Scientist: The target is a Rieske domain-containing protein from unclassified Mycoplasmatota: MLQYACDLSTLQSKNKVRLMINNRPVLLVISDGLPFAIADKCPHQGYSLFTGKYDNGIIACKEHGLQIDVRTGKIVNPLKAAALRMDESEHTIKTYELFVENDKVYFVL

The starting binder is a nanobody, numbered sequentially along its chain: QVQLVESGGGLVQAEGSLRLSCLVSGDVSSLNNVGWYRQAPGKQREFVARIYWGDYKEYADSVRGRFTISKDNSKKTLYLQMGSLQPEDTAVYYCRLIRRRIYWGQGTQVTVSS

The predicted pose of the binder on its target:
Amino acid sequence: MLQYACDLSTLQSKNKVRLMINNRPVLLVISDGLPFAIADKCPHQGYSLFTGKYDNGIIACKEHGLQIDVRTGKIVNPLKAAALRMDESEHTIKTYELFVENDKVYFVL
Amino acid sequence: QVQLVESGGGLVQAEGSLRLSCLVSGDVSSLNNVGWYRQAPGKQREFVARIYWGDYKEYADSVRGRFTISKDNSKKTLYLQMGSLQPEDTAVYYCRLIRRRIYWGQGTQVTVSS
């Protein structure tokens, strides 16, 4: 099922957008001109990632500095995760597949 | 009306190789959003590999370095080259295309014996 998210041009202009899918917050971002989507929930303590620093494919959680690859949902600074005593199961957050057609971005659910 | 037909599955020994094909028929000019998924008995269908935006390739961690996705737009065919096969790769493999809606093939069985 394809579910409309936002216009691609809007996402490209804002670089990141937060929205809700099935009552779950999702962060949409642009990396190298392409859109990506991850759960807007830091895997450590669940804080929103939207307010964190974003630099071309890496979003940093504002609270403890975990860095997540938006393409894979994986933590890319594992020493920080170890210092926070995170379980292996907490090292990946949900990603959402996207499809783009005619300047519209859709979730592939 | 778009149809996807997989082929190339079969029985192979561990460490062996197979090449899957997916022929796309119908009103499709290019293979821009295509991929391979698989489903083992009693498990959910899982992502294997896909091509986004015409060129961008993505692989599941479990197959990265062993599988290669490719396409031939002139033959309207999607391929999956599978190397270093292991018993846990045993599954029905499905091709998928997205164009206005999601299209699935019927699947082809891959069985890897130990």
């Amino acid at each position: 099922m394809l579910q409309y998210a936002c216009d691609l041009s809007t996402l490209q202009s804002k670089n990141k957008v937060r929205l809700m899918i099935n009552n779950r917050p999702v962060l949409l971002v642009i990396s190298d001109g392409l859109p990506f989507a991850i759960a807007d929930k830091c895997p450590h303590q669940g804080y929103s990632l939207f307010t964190g620093k974003y630099d071309n494919g890496i979003i940093a959680c504002k609270e403890h500095g975990l860095q997540i690859d938006v393409r894979t949902g994986k933590i890319v600074n594992p020493l920080k995760a170890a210092a926070l005593r995170m379980d292996e199961s907490e090292h990946t957050i949900k990603t959402y597949e996207l499809f783009v057609e005619n300047d519209k971005v859709y979730f592939v659910l | 009306q778009v149809q996807l037909v997989e082929s190339g599955g079969g029985l192979v020994q561990a460490e062996g190789s197979l090449r899957l094909s997916c022929l796309v028929s119908g009103d499709v000019s290019s293979l821009n959003n295509v991929g391979w998924y698989r489903q083992a008995p009693g498990k959910q269908r899982e992502f294997v590999a896909r091509i986004y935006w015409g060129d961008y390739k993505e692989y599941a961690d479990s197959v990265r370095g062993r599988f290669t996705i490719s396409k031939d737009n002139s033959k309207k065919t999607l391929y999956l080259q599978m190397g270093s096969l292991q018993p846990e790769d045993t599954a029905v493999y499905y091709c998928r295309l997205i164009r206005r809606r999601i299209y699935w093939g019927q699947g082809t069985q891959v069985t890897v014996s130990s």

Colleague: All structures and binding outcomes here are computer predictions, not measurements.

Scientist: I'm tempted to drop the binder's R to Y swap at position 96, in CDR3. Would I miss a better binder?

Colleague: No, drop it; predicted binding declines. Neither the starting design nor this mutant settles reliably on the target, so contacts can't tell us why. The starting design remains our template.

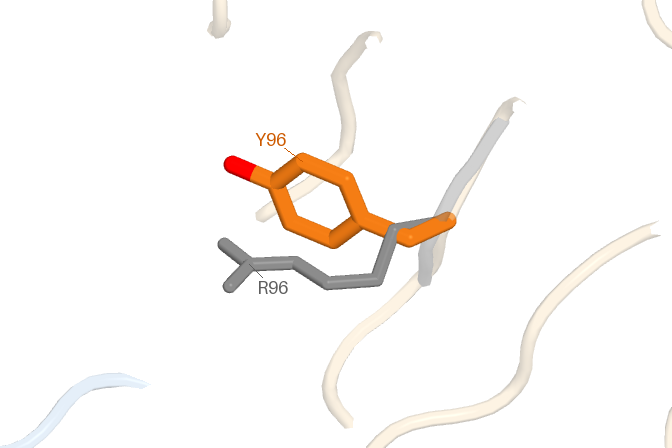
R to Y at position 96, with the old binder laid onto the new pose; close-ups show old side chains gray, new ones orange and target residues blue, though none is near enough here. Here and below, any dashes link polar atoms that lie close in one sampled model; the text goes by what most predictions agree on, which may be fewer bonds.

Scientist: Will the target be bound less tightly after W to L at position 53, in CDR2?

Colleague: No, more tightly, the model predicts. A credible pose now emerges, with L53 against the target's L34 and V100. Leucine may fit that hydrophobic patch more easily than bulky tryptophan. This mutant becomes the template.

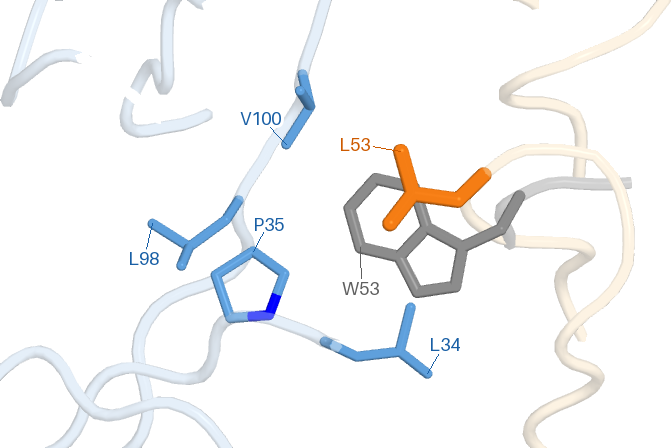
W to L at position 53, with target residues L34, P35, L98 and V100.

Scientist: Is binding preserved with Y to T at position 56, in CDR2, plus R to Y at position 96?

Colleague: No, predicted binding is greatly reduced, and the pose becomes uncertain. In the template, Y56 lies against the target's L34, F36 and R71 and hydrogen-bonds to R71, while the binder's R96 forms a salt bridge with the target's E97. Threonine has less reach and tyrosine lacks the charge, so either swap could be responsible.

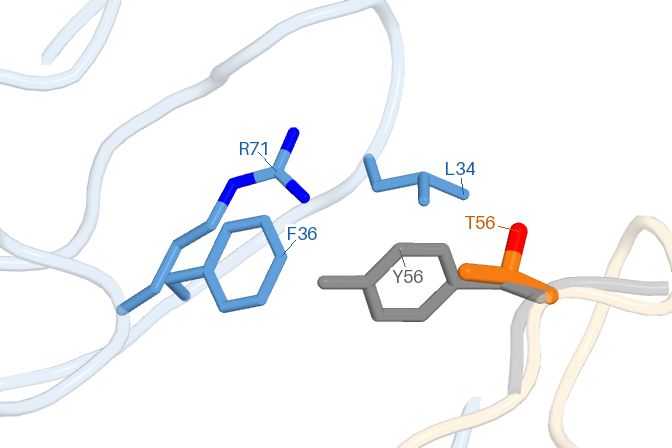
Y to T at position 56, laid onto the earlier design's pose, with target residues L34, F36 and R71.

Scientist: Does I to A at position 102, in CDR3, enhance affinity over the template?

Colleague: No, predicted affinity is sharply diminished, with no dependable pose. I102 only grazes the target's M1, L2 and V108, which hardly explains so large a loss. It may help support the binder's own loop.

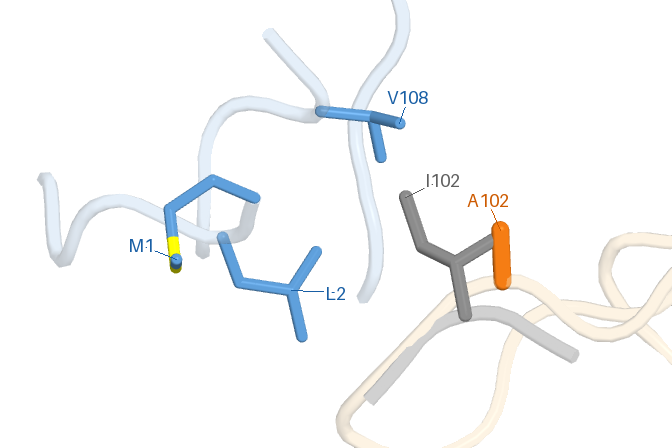
I to A at position 102, with target residues M1, L2 and V108.

Scientist: Give me a call on Y to D at position 56: keep, cut, or indifferent?

Colleague: Cut; modelled binding worsens greatly and the binder no longer docks convincingly. Aspartate could in principle pair with the target's R71, but it is short and offers no ring to cover L34 and F36. That broad contact probably matters more than a complementary charge.

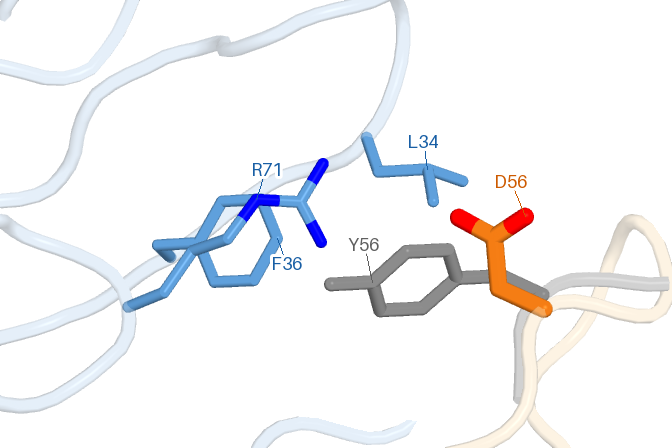
Y to D at position 56, with target residues L34, F36 and R71.

Scientist: Would dropping I to W at position 102 mean missing a better binder?

Colleague: No, drop it; predicted binding falls steeply, again without a reliable pose. Both shrinking and enlarging I102 are costly, which suggests a need for a particular size or shape, though its light contact with the target doesn't establish that.

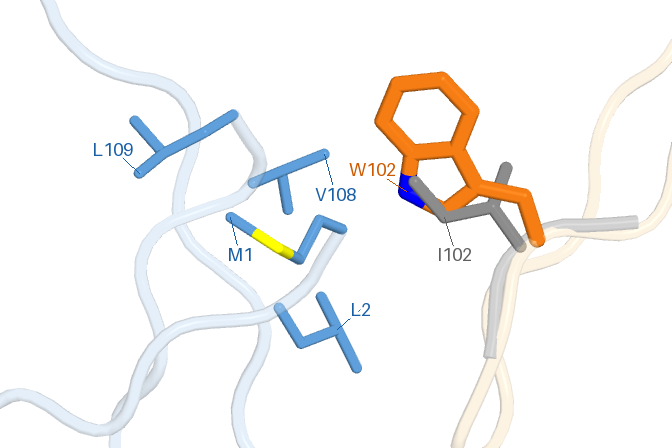
I to W at position 102, with target residues M1, L2, V108 and L109.

Scientist: Is the target held less tightly after N to H at position 33, in CDR1?

Colleague: No, far more tightly in the prediction. Both side chains rest on the target's F99, but histidine's flat ring may suit that aromatic surface better. Elsewhere, the binder's Y52 gains contact with the target's F36, and the binder's Y37 loses its hydrogen bond to E97. We carry H33 into the template.

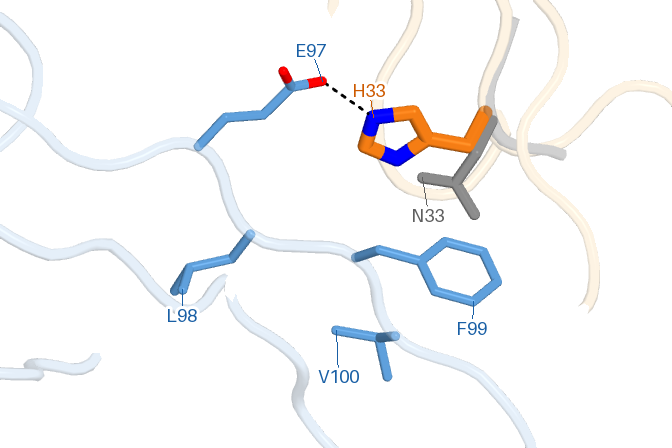
N to H at position 33, with target residues E97, L98, F99 and V100.

Scientist: Is binding preserved with S to N at position 30, also in CDR1?

Colleague: Preserved and improved, by the model's estimate. Neither residue touches the target consistently, so the contacts leave this unexplained; an effect on loop shape is possible. N30 joins the template.

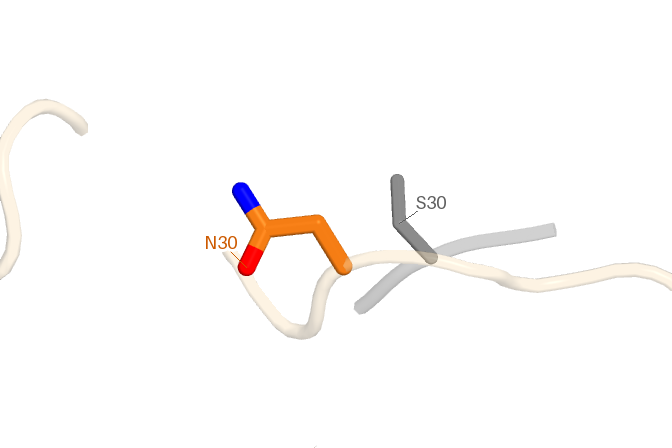
S to N at position 30, with no target residue close enough to draw.

Scientist: Does R to Y at position 50, with Y to L at position 56, enhance affinity?

Colleague: No, computed affinity is much diminished and no trustworthy pose remains. In CDR2, R50 lay against the target's E97 and formed a salt bridge with it, while Y56 covered the target's F36 and R71. The mutant gives up a positive charge at one site and a ring at the other, and we can't separate their costs.

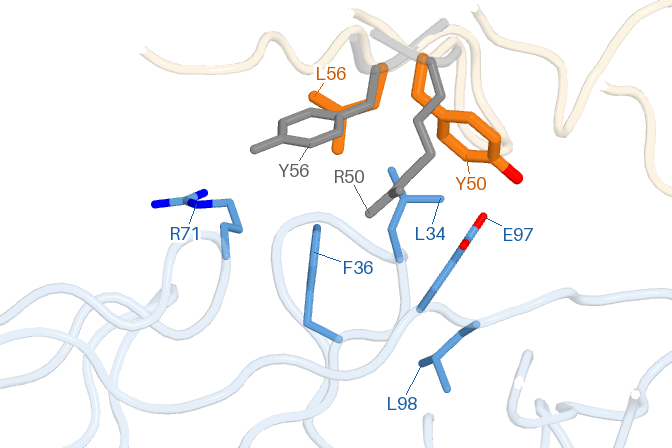
R to Y at position 50 and Y to L at position 56, with target residues L34, F36, R71, E97 and L98.

Scientist: What's your call on H to R at position 33?

Colleague: Cut; predicted binding worsens drastically, and the pose is unresolved. In the current template, H33 sits on the target's F99 and hydrogen-bonds to the backbone of V100. Arginine can donate hydrogen bonds too, but is probably too long and flexible to do both jobs there.

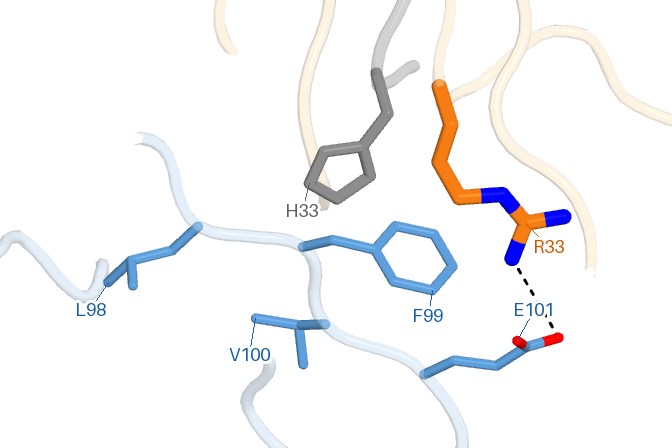
H to R at position 33, with target residues L98, F99, V100 and E101.

Scientist: Suppose I drop the mutant with E to Y at position 58, in CDR2, and R to L at position 96. Am I missing a better binder?

Colleague: No, it is predicted to bind far worse. E58 merely brushed the target's R71, whereas Y58 rests against both F36 and R71, and the binder's Y52 and Y56 gain contacts too. But L96 loses the salt bridge to the target's E97, R50 no longer nestles against that glutamate, and H33 loses its hold on the target's F99 and V100. Those losses seem to outweigh the gains, though neither swap is isolated.

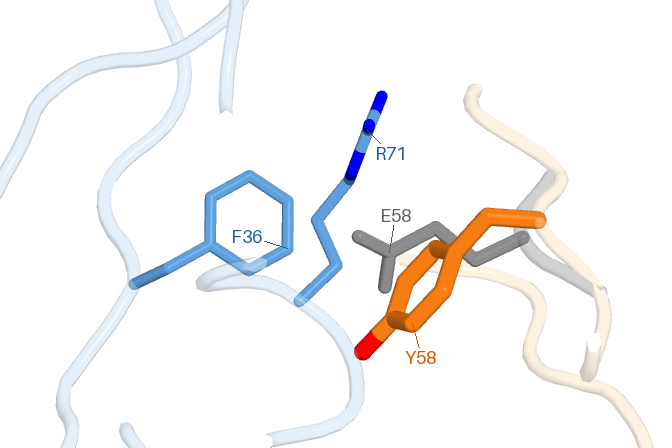
E to Y at position 58, with the old binder laid onto the new pose and target residues F36 and R71.

Scientist: Will the target be bound less tightly after L to E at position 53?

Colleague: Yes, much less tightly, according to the model. L53 covered the target's L34, P35 and V100; E53 trades that for a hydrogen bond to V100's backbone. The binder's H33 switches its hydrogen bond from V100 to E97, and Y52 loses contact with P35. A charge on this hydrophobic patch likely unsettles its neighbours.

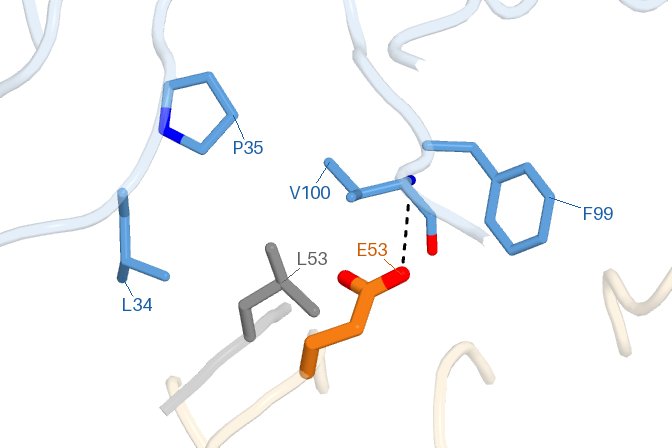
L to E at position 53, with target residues L34, P35, F99 and V100.

Scientist: Is binding preserved with R to K at position 50 and Y to W at position 52, both in CDR2?

Colleague: No, it's predicted to be reduced. K50 keeps the salt bridge to the target's E97 but not arginine's snug fit. W52 still covers the target's P35, F36 and L98, but lacks tyrosine's hydrogen bond to P35's backbone. The binder's H33 also loses its bond to V100. Even these conservative swaps seem to disturb the fit, and either could contribute.

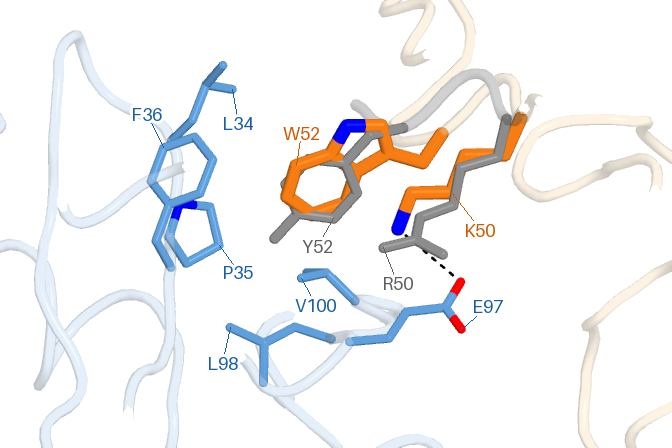
R to K at position 50 and Y to W at position 52, with target residues L34, P35, F36, E97, L98 and V100.

Scientist: Does Y to G at position 52 enhance affinity over the template?

Colleague: No, expected affinity drops sharply. With no side chain, G52 makes no lasting contact. Losing both the ring against the target's P35, F36 and L98 and the hydrogen bond to P35 probably explains it.

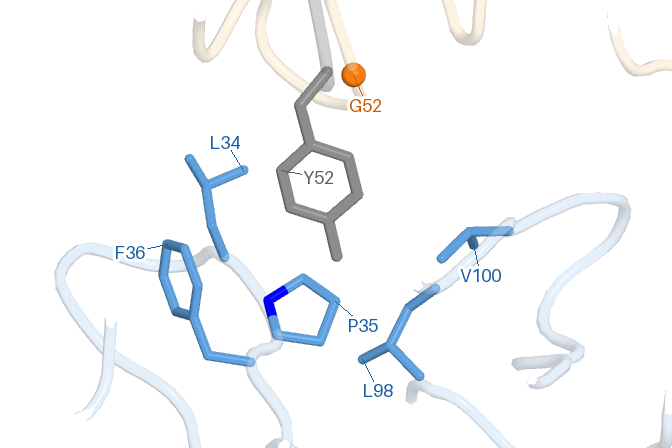
Y to G at position 52, with target residues L34, P35, F36, L98 and V100.

Scientist: Keep, cut, or indifferent on Y to W at position 52 alone?

Colleague: Cut; modelled binding worsens greatly. W52 still touches the target's P35 and L98, but loses F36 and the backbone hydrogen bond. New contacts from the binder's Y37 and Y56 don't compensate. The site appears to want tyrosine's shape and hydroxyl. The pairing with K50 fared less badly, for reasons the contacts don't settle.

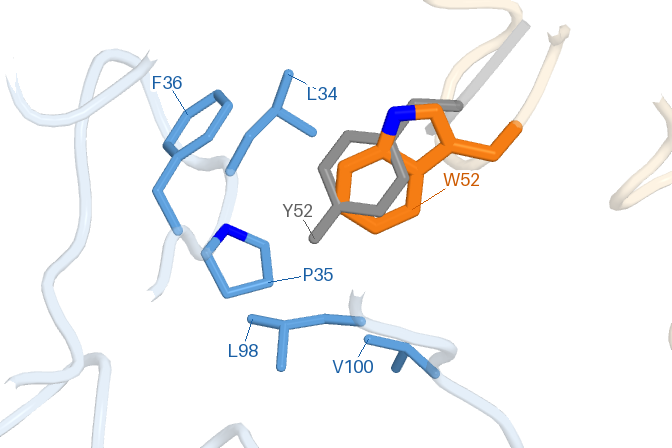
Y to W at position 52, with target residues L34, P35, F36, L98 and V100.

Scientist: I'm tempted to drop E to Q at position 58 combined with I to V at position 98, in CDR3. Would I miss a better binder?

Colleague: Yes, keep it; it is predicted to bind better. Q58 lightly touches the target's F36 as well as R71. V98 stays on the target's F99 and V108 while letting go of L2, and the binder's Y56 takes over contact with L34 from L53. Removing a charge beside F36 or trimming the CDR3 side chain might ease the fit, but neither earns the credit alone. Both enter the template.

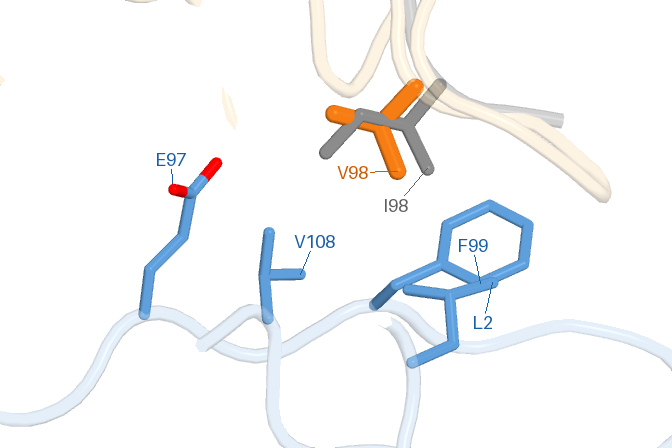
I to V at position 98, with target residues L2, E97, F99 and V108.

Scientist: Which design comes out best overall?

Colleague: That one, carrying N30, H33, L53, Q58 and V98. It has a confidently modelled interface and is predicted to bind far better than the start: QVQLVESGGGLVQAEGSLRLSCLVSGDVSNLNHVGWYRQAPGKQREFVARIYLGDYKQYADSVRGRFTISKDNSKKTLYLQMGSLQPEDTAVYYCRLVRRRIYWGQGTQVTVSS

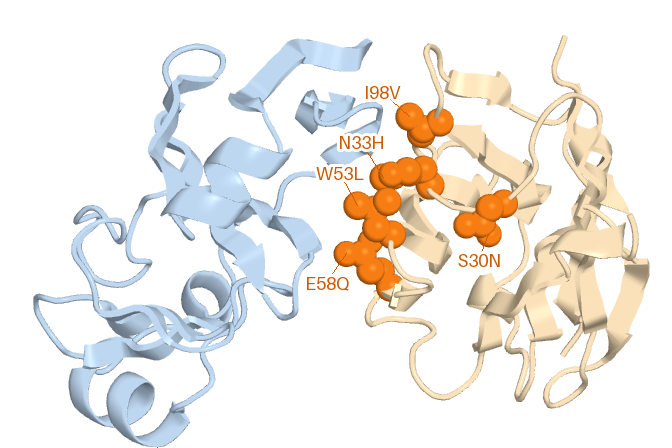
The final complex, with the target pale blue, the binder pale orange and side chains that differ from the start as orange spheres.

Scientist: So what does this target want from a binder?

Colleague: The predictions favor close-fitting side chains on its exposed strands. The binder's Y52, L53 and Y56 cover the patch formed by the target's L34, P35, F36, L98 and V100, with Y52 also hydrogen-bonding to P35's backbone. Binder position 33 suits a compact polar ring: histidine rests on the target's F99 and bonds to the backbone of L98 and V100. A small hydrophobic residue at binder position 98 meets the target's F99 and V108.

Alongside, they favor arginines at binder positions 50 and 96, both paired with the target's E97, although much of that evidence comes from double swaps. The binder's D61 and R100 form salt bridges with the target's K74 and E101, and the binder's R64 sits near the like-charged K74, but none of those three is tested.

They argue against acidic residues at binder positions 53 and 56, arginine at 33, replacing either CDR2 tyrosine at 52 or 56, and making I102 much smaller or larger.